A binder for this site on erythropoietin has a mixed chemical problem to solve. Aromatic and aliphatic side chains, which gain from being shielded from water, lie among arginines and exposed backbone groups, which need either water or a polar partner.

The target sequence is: MERFILEARDAERGTAGCGPHCDLPEAVAVPDPGVNFNLWRSLDAGSRAQEVARGQAALAAAVLRARELLRDPRVRPSLDRAYGAARSLARLLRGLPAPAPPPASPPAPVRVRTLPRLLGVLSRFLRGKVRLYLADTCPR

The starting design, a 70-residue minibinder, is: NRSIEEKLIKGIPKIEKKDGSEVTEEEIKKFISENKKFLLILVDSYKDDDGEQEVIYNGIKYRLTFKAQN

The two are predicted to dock like this:
Amino acid sequence: MERFILEARDAERGTAGCGPHCDLPEAVAVPDPGVNFNLWRSLDAGSRAQEVARGQAALAAAVLRARELLRDPRVRPSLDRAYGAARSLARLLRGLPAPAPPPASPPAPVRVRTLPRLLGVLSRFLRGKVRLYLADTCPR
Amino acid sequence: NRSIEEKLIKGIPKIEKKDGSEVTEEEIKKFISENKKFLLILVDSYKDDDGEQEVIYNGIKYRLTFKAQN
């Protein structure tokens, strides 16, 4: 888990000082990475797994889309690190119980227009929801 | 975990009652002790961003305010 967090942070740091070539030509949908205290405590394990699985799938798709939209070789290493982190998370989640069906009222997606914002969402998602899910499901 | 307690005493996150009444030191300590793991993760997740949450604990509405630490 800590490896994925470090990879996402490194990808985000790799975009420091990015100019207009980190601007996405279209807004990209990402999950809200925040964790609501009351909501999270009220969710059962299946619902928590679903939140994590949906977020991971949305972020993996968002990173892949960003790789398609941004062809500048200066951002490629950060995009590749982010995609690697997203794929590693998908492998981790494949070893866990399948997610339950979507909740009745899914949260609205957030839109980002720059690569640093996208990578910031990925980093926050890993440090928040994923870390919490694993702490509750796989106590160490 | 003394590191998280030290951060919370320094007001990260800031813990207030939504009705504006004073939060006692005992209430803060009990809230921290019962929610330590969750609070540590929340503090870390908001490290680079400001944030705010309403929390219901023991029937009381609290407002937690997270400030970016950069």
């Amino acid at each position: 888990m800590e490896r994925f967090i470090l990879e996402a942070r490194d990808a985000e740091r790799g975009t420091a000082g990015c100019g207009p070539h980190c601007d996405l030509p279209e807004a990209v949908a990402v999950p809200d990475p925040g964790v609501n205290f009351n909501l999270w405590r009220s969710l059962d394990a299946g619902s928590r797994a679903q939140e994590v699985a949906r977020g991971q799938a949305a972020l993996a798709a968002a990173v892949l889309r960003a790789r398609e939209l941004l062809r500048d070789p200066r951002v490629r290493p950060s995009l590749d690190r982010a995609y690697g982190a997203a794929r590693s998370l998908a492998r981790l989640l494949r070893g866990l119980p399948a997610p339950a069906p979507p909740p009745a009222s899914p949260p609205a997606p957030v839109r980002v227009r720059t690569l640093p914002r996208l990578l910031g969402v990925l980093s926050r998602f890993l440090r928040g929801k994923v870390r919490l899910y694993l702490a509750d499901t796989c106590p160490r | 975990n003394r590191s998280i307690e030290e951060k919370l005493i320094k007001g990260i996150p800031k813990i207030e009652k939504k009705d504006g009444s004073e939060v006692t030191e005992e209430e803060i300590k009990k809230f921290i002790s019962e929610n330590k793991k969750f609070l540590l993760i929340l503090v870390d997740s908001y490290k680079d961003d400001d944030g705010e949450q309403e929390v219901i604990y023991n029937g009381i509405k609290y407002r937690l305010t997270f400030k970016a630490q950069n």

All structures and binding outcomes here come from computational prediction, not from measurement.

At the start, the binder's second helix lays Phe38 against target Val35, Phe37, Trp40 and Leu132, while its second strand hydrogen-bonds to the target around Phe37 and Asn38. Binder Asp44, Asp48 and Asp49 pair with target Arg131, Arg127 and Arg124, respectively. Each candidate is built from, and compared with, the best design so far, called the reference.

Carrying Lys37→Leu, Asp48→Glu and Val55→Phe, the first candidate forms a complex predicted to be about as stable as the reference. Binder Leu37 only grazes target Ala135, and Phe55 rests on target Phe37 as valine did. Both Glu48 and the unchanged Asp49 lack the salt bridges formerly made at those positions, and binder Phe31 and Tyr46 lose their packing. These losses are either cheap or offset, and the starting design remains the reference.

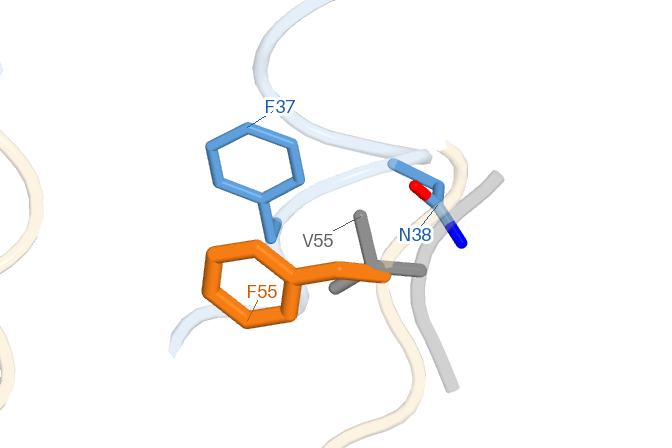
Val55→Phe is shown near target Phe37 and Asn38, with the old side chain gray, the new one orange and target residues blue. Throughout, dashed lines are the polar contacts of just the one model drawn; some don't hold up in repeat predictions, and the text doesn't count them.

When Ile41→Phe, Leu42→Ala and Tyr46→Ile are introduced, predicted binding is essentially no different. In the reference, Ile41 covers target Gly128, Arg131 and Leu132, Leu42 meets target Val35, and Tyr46 lies on target Arg124. The candidate cannot be placed reliably, so the fate of these contacts is unknown. It is set aside.

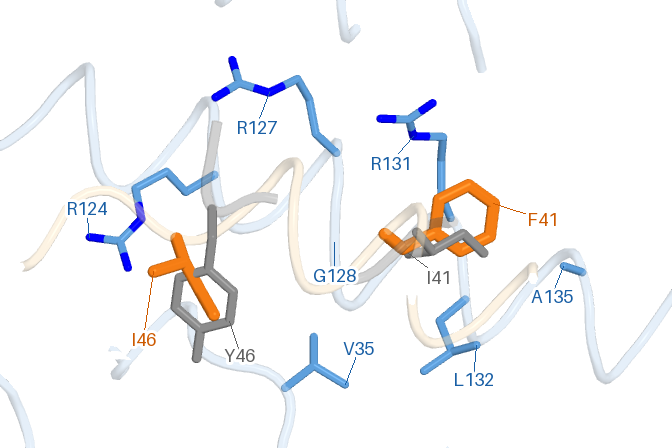
Ile41→Phe and Tyr46→Ile are shown with target residues including Arg124, Gly128, Arg131 and Leu132.

The binder is next modified through Phe38→Tyr, Asp49→Glu and Tyr57→Phe, and its computed affinity holds steady. Tyr38 keeps most of the old packing, trades target Val35 for Arg41, and hydrogen-bonds to target Arg48. Glu49 preserves the salt bridge to target Arg124, while Phe57 brushes target Asn38. A new hydrogen bond must repay the cost of displacing water, which may be why the reference is not overtaken.

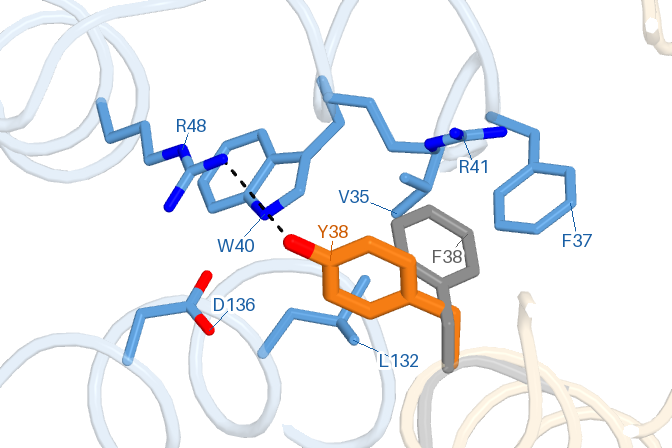
Phe38→Tyr is shown among target residues including Phe37, Trp40, Arg41, Arg48 and Leu132.

Carrying Asn35→Lys, Gln53→Arg and Tyr57→His, the modelled complex appears less stable than the reference, and the candidate is dropped. Binder Asn35 had leaned on target Phe37, Gln53 had hydrogen-bonded to the backbone of target Val35 and Phe37, and Tyr57 had no lasting contact. Losing the glutamine's bonds is a plausible cause, but the new arrangement is uncertain and no replacement is isolated.

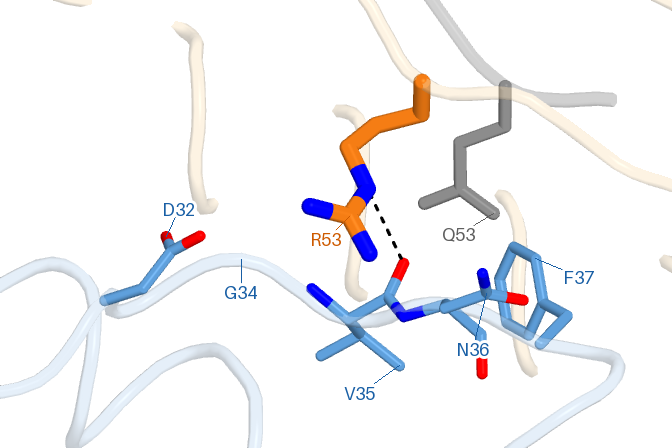
Gln53→Arg is shown with target Asp32, Gly34, Val35, Asn36 and Phe37.

When Lys37→Arg, Leu42→Asn and Glu54→Ala are introduced, the complex is predicted to be weaker, so the reference stands. Originally, Lys37 skims target Ala135 and Asp136, Leu42 sits on target Val35, and the backbone of Glu54 bonds to target Asn38. Polar asparagine may be a poor neighbour for valine, although without a dependable pose this remains an inference.

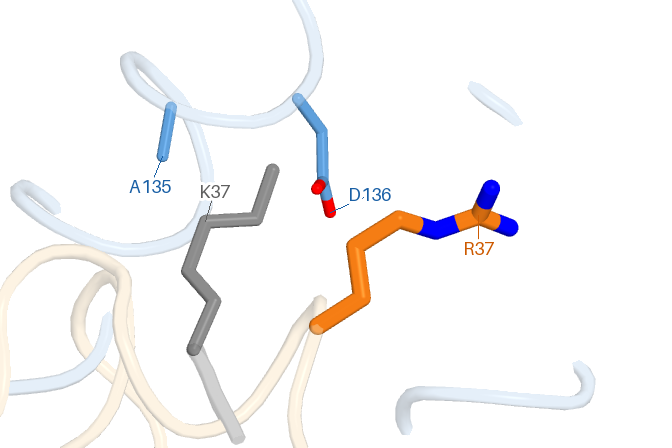
Lys37→Arg, overlaid on the reference pose, is shown near target Ala135 and Asp136.

With the binder modified through Lys18→Val alone, expected affinity stays level. This loop lysine has no persistent contact with the target, which fits a neutral result, though the candidate's own placement is uncertain. The replacement is not kept.

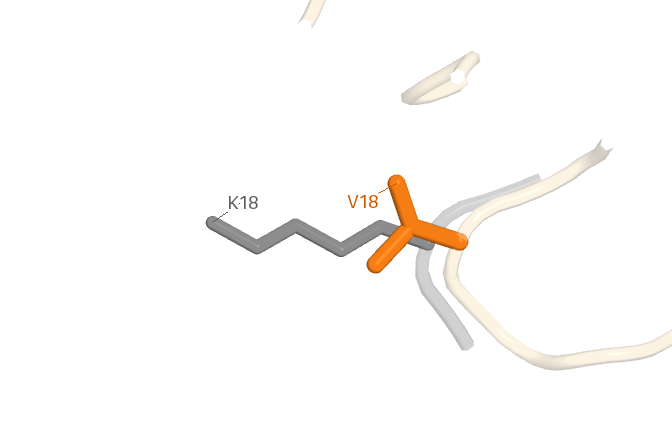
Lys18→Val is shown with no target residue close enough to draw.

Carrying Lys7→Met, the computed complex appears as stable as the reference, which is retained. Lys7 belongs to the binder's first helix and has no regular partner on the target. No trustworthy pose shows whether methionine finds one.

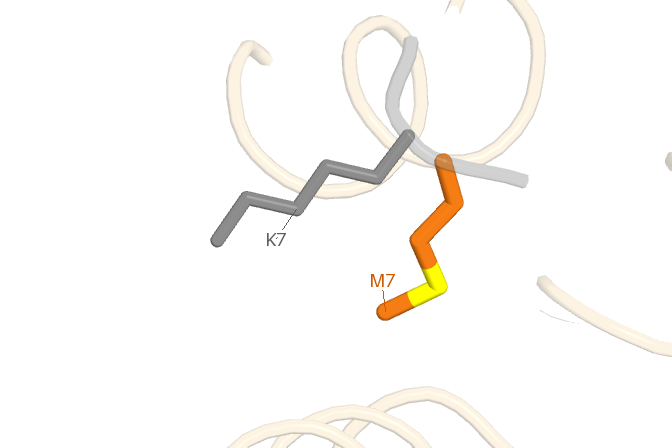
Lys7→Met is shown without any target residue in drawing range.

When Asp49→Asn is introduced, predicted binding is about the same, and the reference is unchanged. The loop's salt bridge to target Arg124 dwindles to a glancing touch, and binder Tyr46 stops packing against that arginine. The ion pair therefore seems to contribute little, as is common where water competes for both charges.

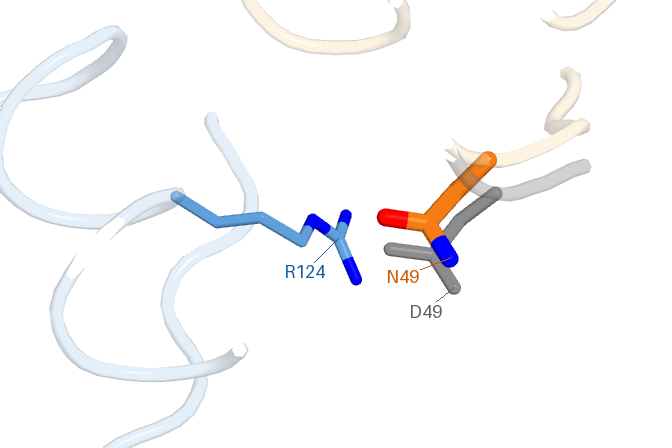
Asp49→Asn is shown beside target Arg124.

The same position is modified through Asp49→Trp, and modelled affinity holds steady. Tryptophan cannot form the salt bridge to target Arg124, and where its ring settles is unresolved. The position appears tolerant of both charge and size, but nothing is carried forward.

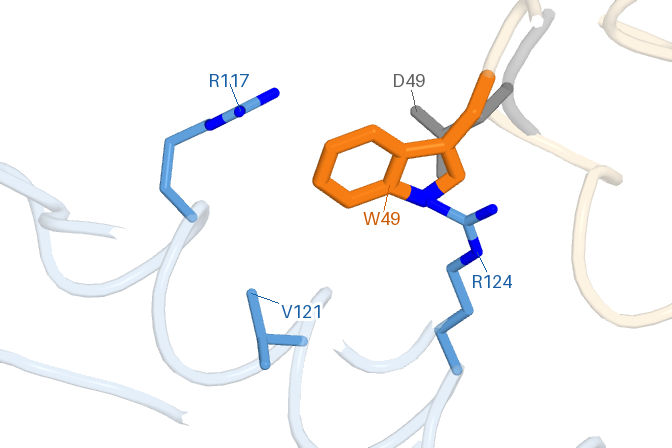
Asp49→Trp is shown with target Arg117, Val121 and Arg124.

Carrying Lys37→Leu alone, the complex is predicted to be far more stable, and this candidate becomes the reference. Where lysine only skimmed target Ala135 and Asp136, leucine packs against target Leu132, plausibly extending the nonpolar face of the binder's second helix. The gain comes despite lost packing by binder Phe31 and Leu42 and a broken salt bridge from Asp44 to target Arg131. The first candidate contained the same leucine without this contact or this gain, which suggests that companion replacements can mask a useful one.

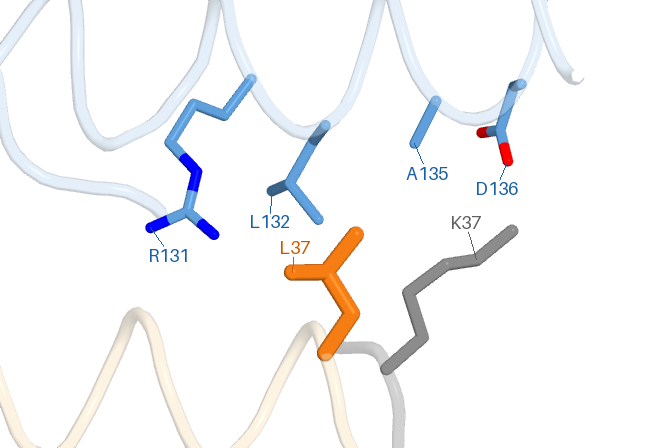
Lys37→Leu is shown with target Arg131, Leu132, Ala135 and Asp136.

When Phe31→Leu, Asp49→Glu and Asn58→Asp are introduced, the modelled complex is tighter, and all three enter the reference. Phe31 had only brushed target Phe37, and none of the new side chains touches the target consistently. Binder Glu54 gains a hydrogen bond to target Asn38, but contacts at the replaced positions do not explain the improvement.

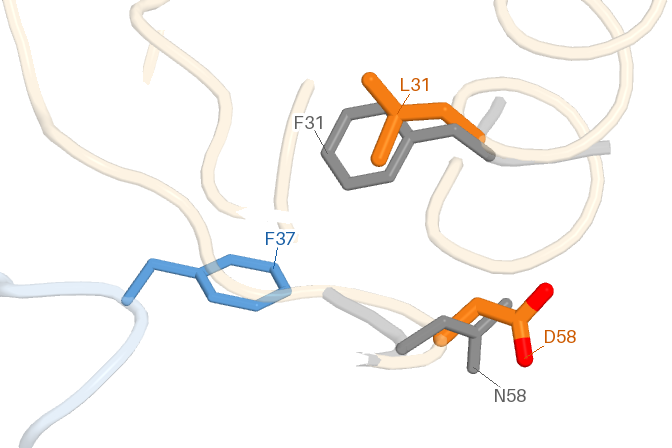
Phe31→Leu and Asn58→Asp are shown with target Phe37.

Modified through Leu31→Phe, Tyr57→Phe and Asp58→Asn, the binder falls in predicted affinity, and the candidate is discarded. None of these positions holds a steady contact before or after, yet the added bond from Glu54 to target Asn38 disappears. Two of the replacements undo the previous step, so an indirect effect on the strand is possible, though Phe57 may also contribute.

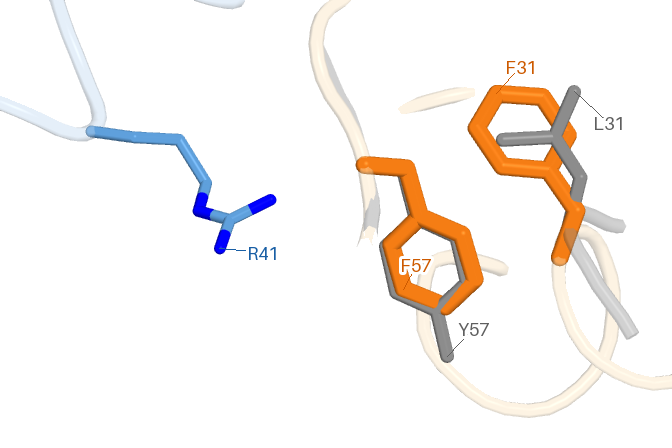
Tyr57→Phe and Leu31→Phe are shown with target Arg41.

Carrying Leu37→Gly, Glu54→Met and Ile56→Met, the computed complex appears far less stable than the reference, which stays. In that reference, Leu37 lightly touches target Arg131 and Ala135, while Glu54 and Ile56 hold target Asn38 through hydrogen bonds and packing. Glycine removes a nonpolar side chain and tends to loosen helices, and the methionines may disturb the strand. With no credible pose, these explanations remain conjecture.

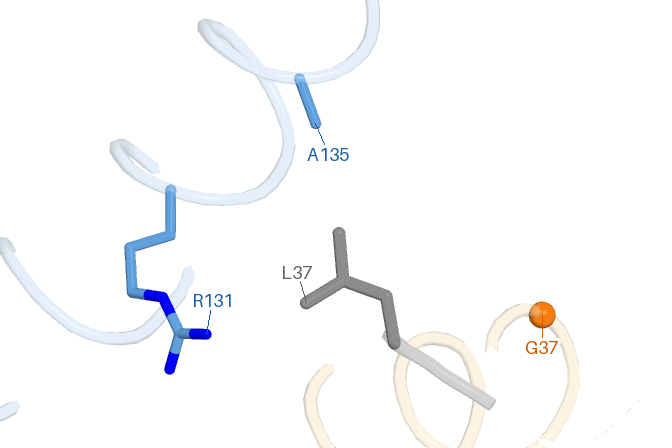
Leu37→Gly, overlaid on the reference pose, is shown with target Arg131 and Ala135.

When Lys7→Met, Pro13→Ser and Phe38→Met are introduced, the complex is predicted to be tighter, making this the new reference. Positions 7 and 13 have no regular target contact in either design. Met38 gives up target Val35 but keeps Phe37, Trp40, Arg41 and Leu132. Meanwhile, binder Leu39 now reaches target Phe37, and Tyr57 settles against target Arg41. Flexible methionine may let its neighbours fit more closely, but the credit belongs to the set, even though Lys7→Met alone was neutral earlier.

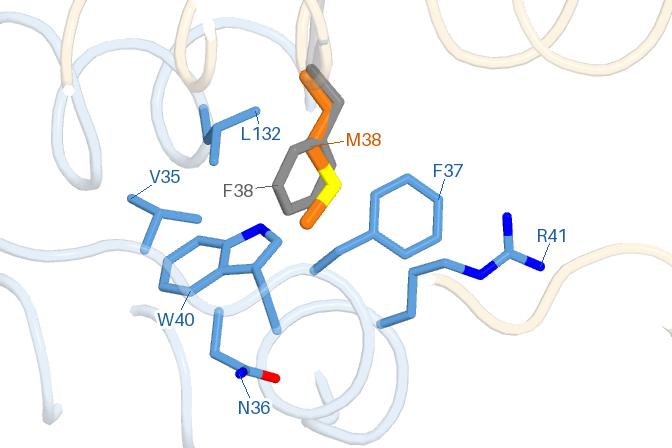
Phe38→Met is shown among target residues including Phe37, Trp40, Arg41 and Leu132.

The binder is then modified through Lys29→Glu, Met38→Phe and Tyr57→Phe, and its expected affinity falls sharply, leaving the reference in place. Helical Lys29 had no lasting target contact, whereas Met38 and Tyr57 both lay against target Arg41. A rigid ring at binder position 38 or the missing hydroxyl at 57 could upset that fit, but the new geometry is too uncertain to tell.

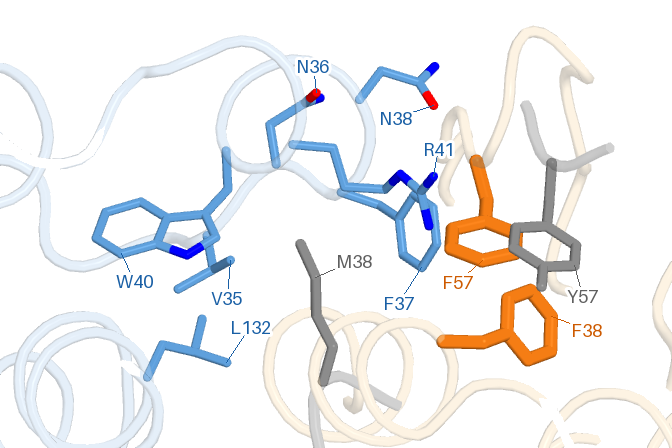
Met38→Phe and Tyr57→Phe, overlaid on the reference pose, are shown with target residues including Phe37, Trp40 and Arg41.

Carrying Leu37→Lys, Met38→Phe and Tyr57→Phe, the modelled complex appears much less stable than the reference, and the candidate is rejected. The binder adopts a different pose, in which all three positions lose their hold on the patch formed by target Phe37, Trp40, Arg41 and Leu132. The two phenylalanines are shared with the preceding candidate, which casts suspicion on that pair without separating its members.

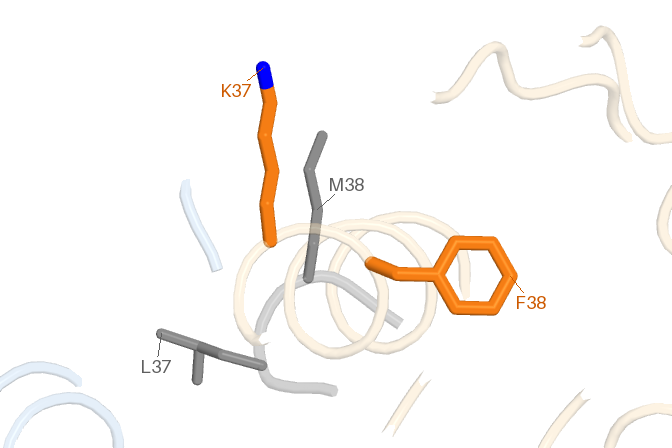
Met38→Phe and Leu37→Lys are shown with the old binder laid onto the new pose and no target residue near enough to draw.

The best design is therefore the standing reference, with predicted binding far better than at the start. It carries Lys7→Met, Pro13→Ser, Phe31→Leu, Lys37→Leu, Phe38→Met, Asp49→Glu and Asn58→Asp, and its interface is modelled with confidence.

Its sequence is: NRSIEEMLIKGISKIEKKDGSEVTEEEIKKLISENKLMLLILVDSYKDEDGEQEVIYDGIKYRLTFKAQN

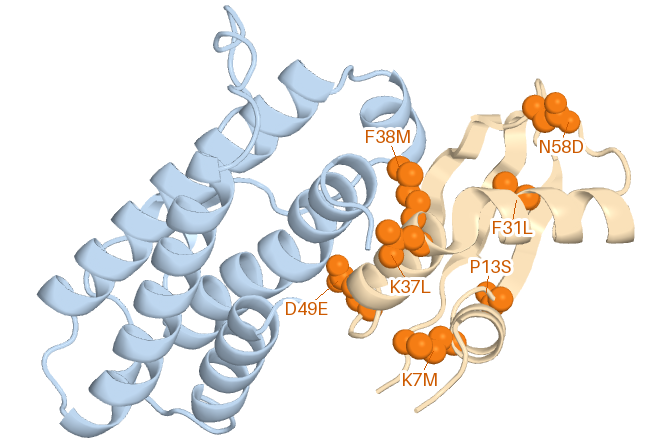
The whole final complex is shown with the target pale blue, the binder pale orange and side chains that differ from the start as orange spheres.

For this target, the predictions favor a helix with a nonpolar face, beside a hydrogen-bonding strand. Leucine at binder position 37, against target Leu132, is the only replacement with a predicted benefit on its own. In the best design, Met38 spans target Phe37, Trp40, Arg41 and Leu132, flanked by the binder's aliphatic Leu39, Ile41 and Leu42. Binder Asn35 and Tyr57 engage target Arg41. Along the strand, the amide of Gln53 bonds to the target backbone, Val55 covers target Phe37, and the backbones of Glu54 and Ile56 secure target Asn38.

Charge pairing seems secondary: Asp44 forms a salt bridge with target Arg127, but the one from position 49 is dispensable. The predictions disfavor combinations that remove the binder's Leu37, put phenylalanine at both 38 and 57, make position 42 polar, or replace the strand's hydrogen-bonding residues, although each of these cautions rests on several replacements made together.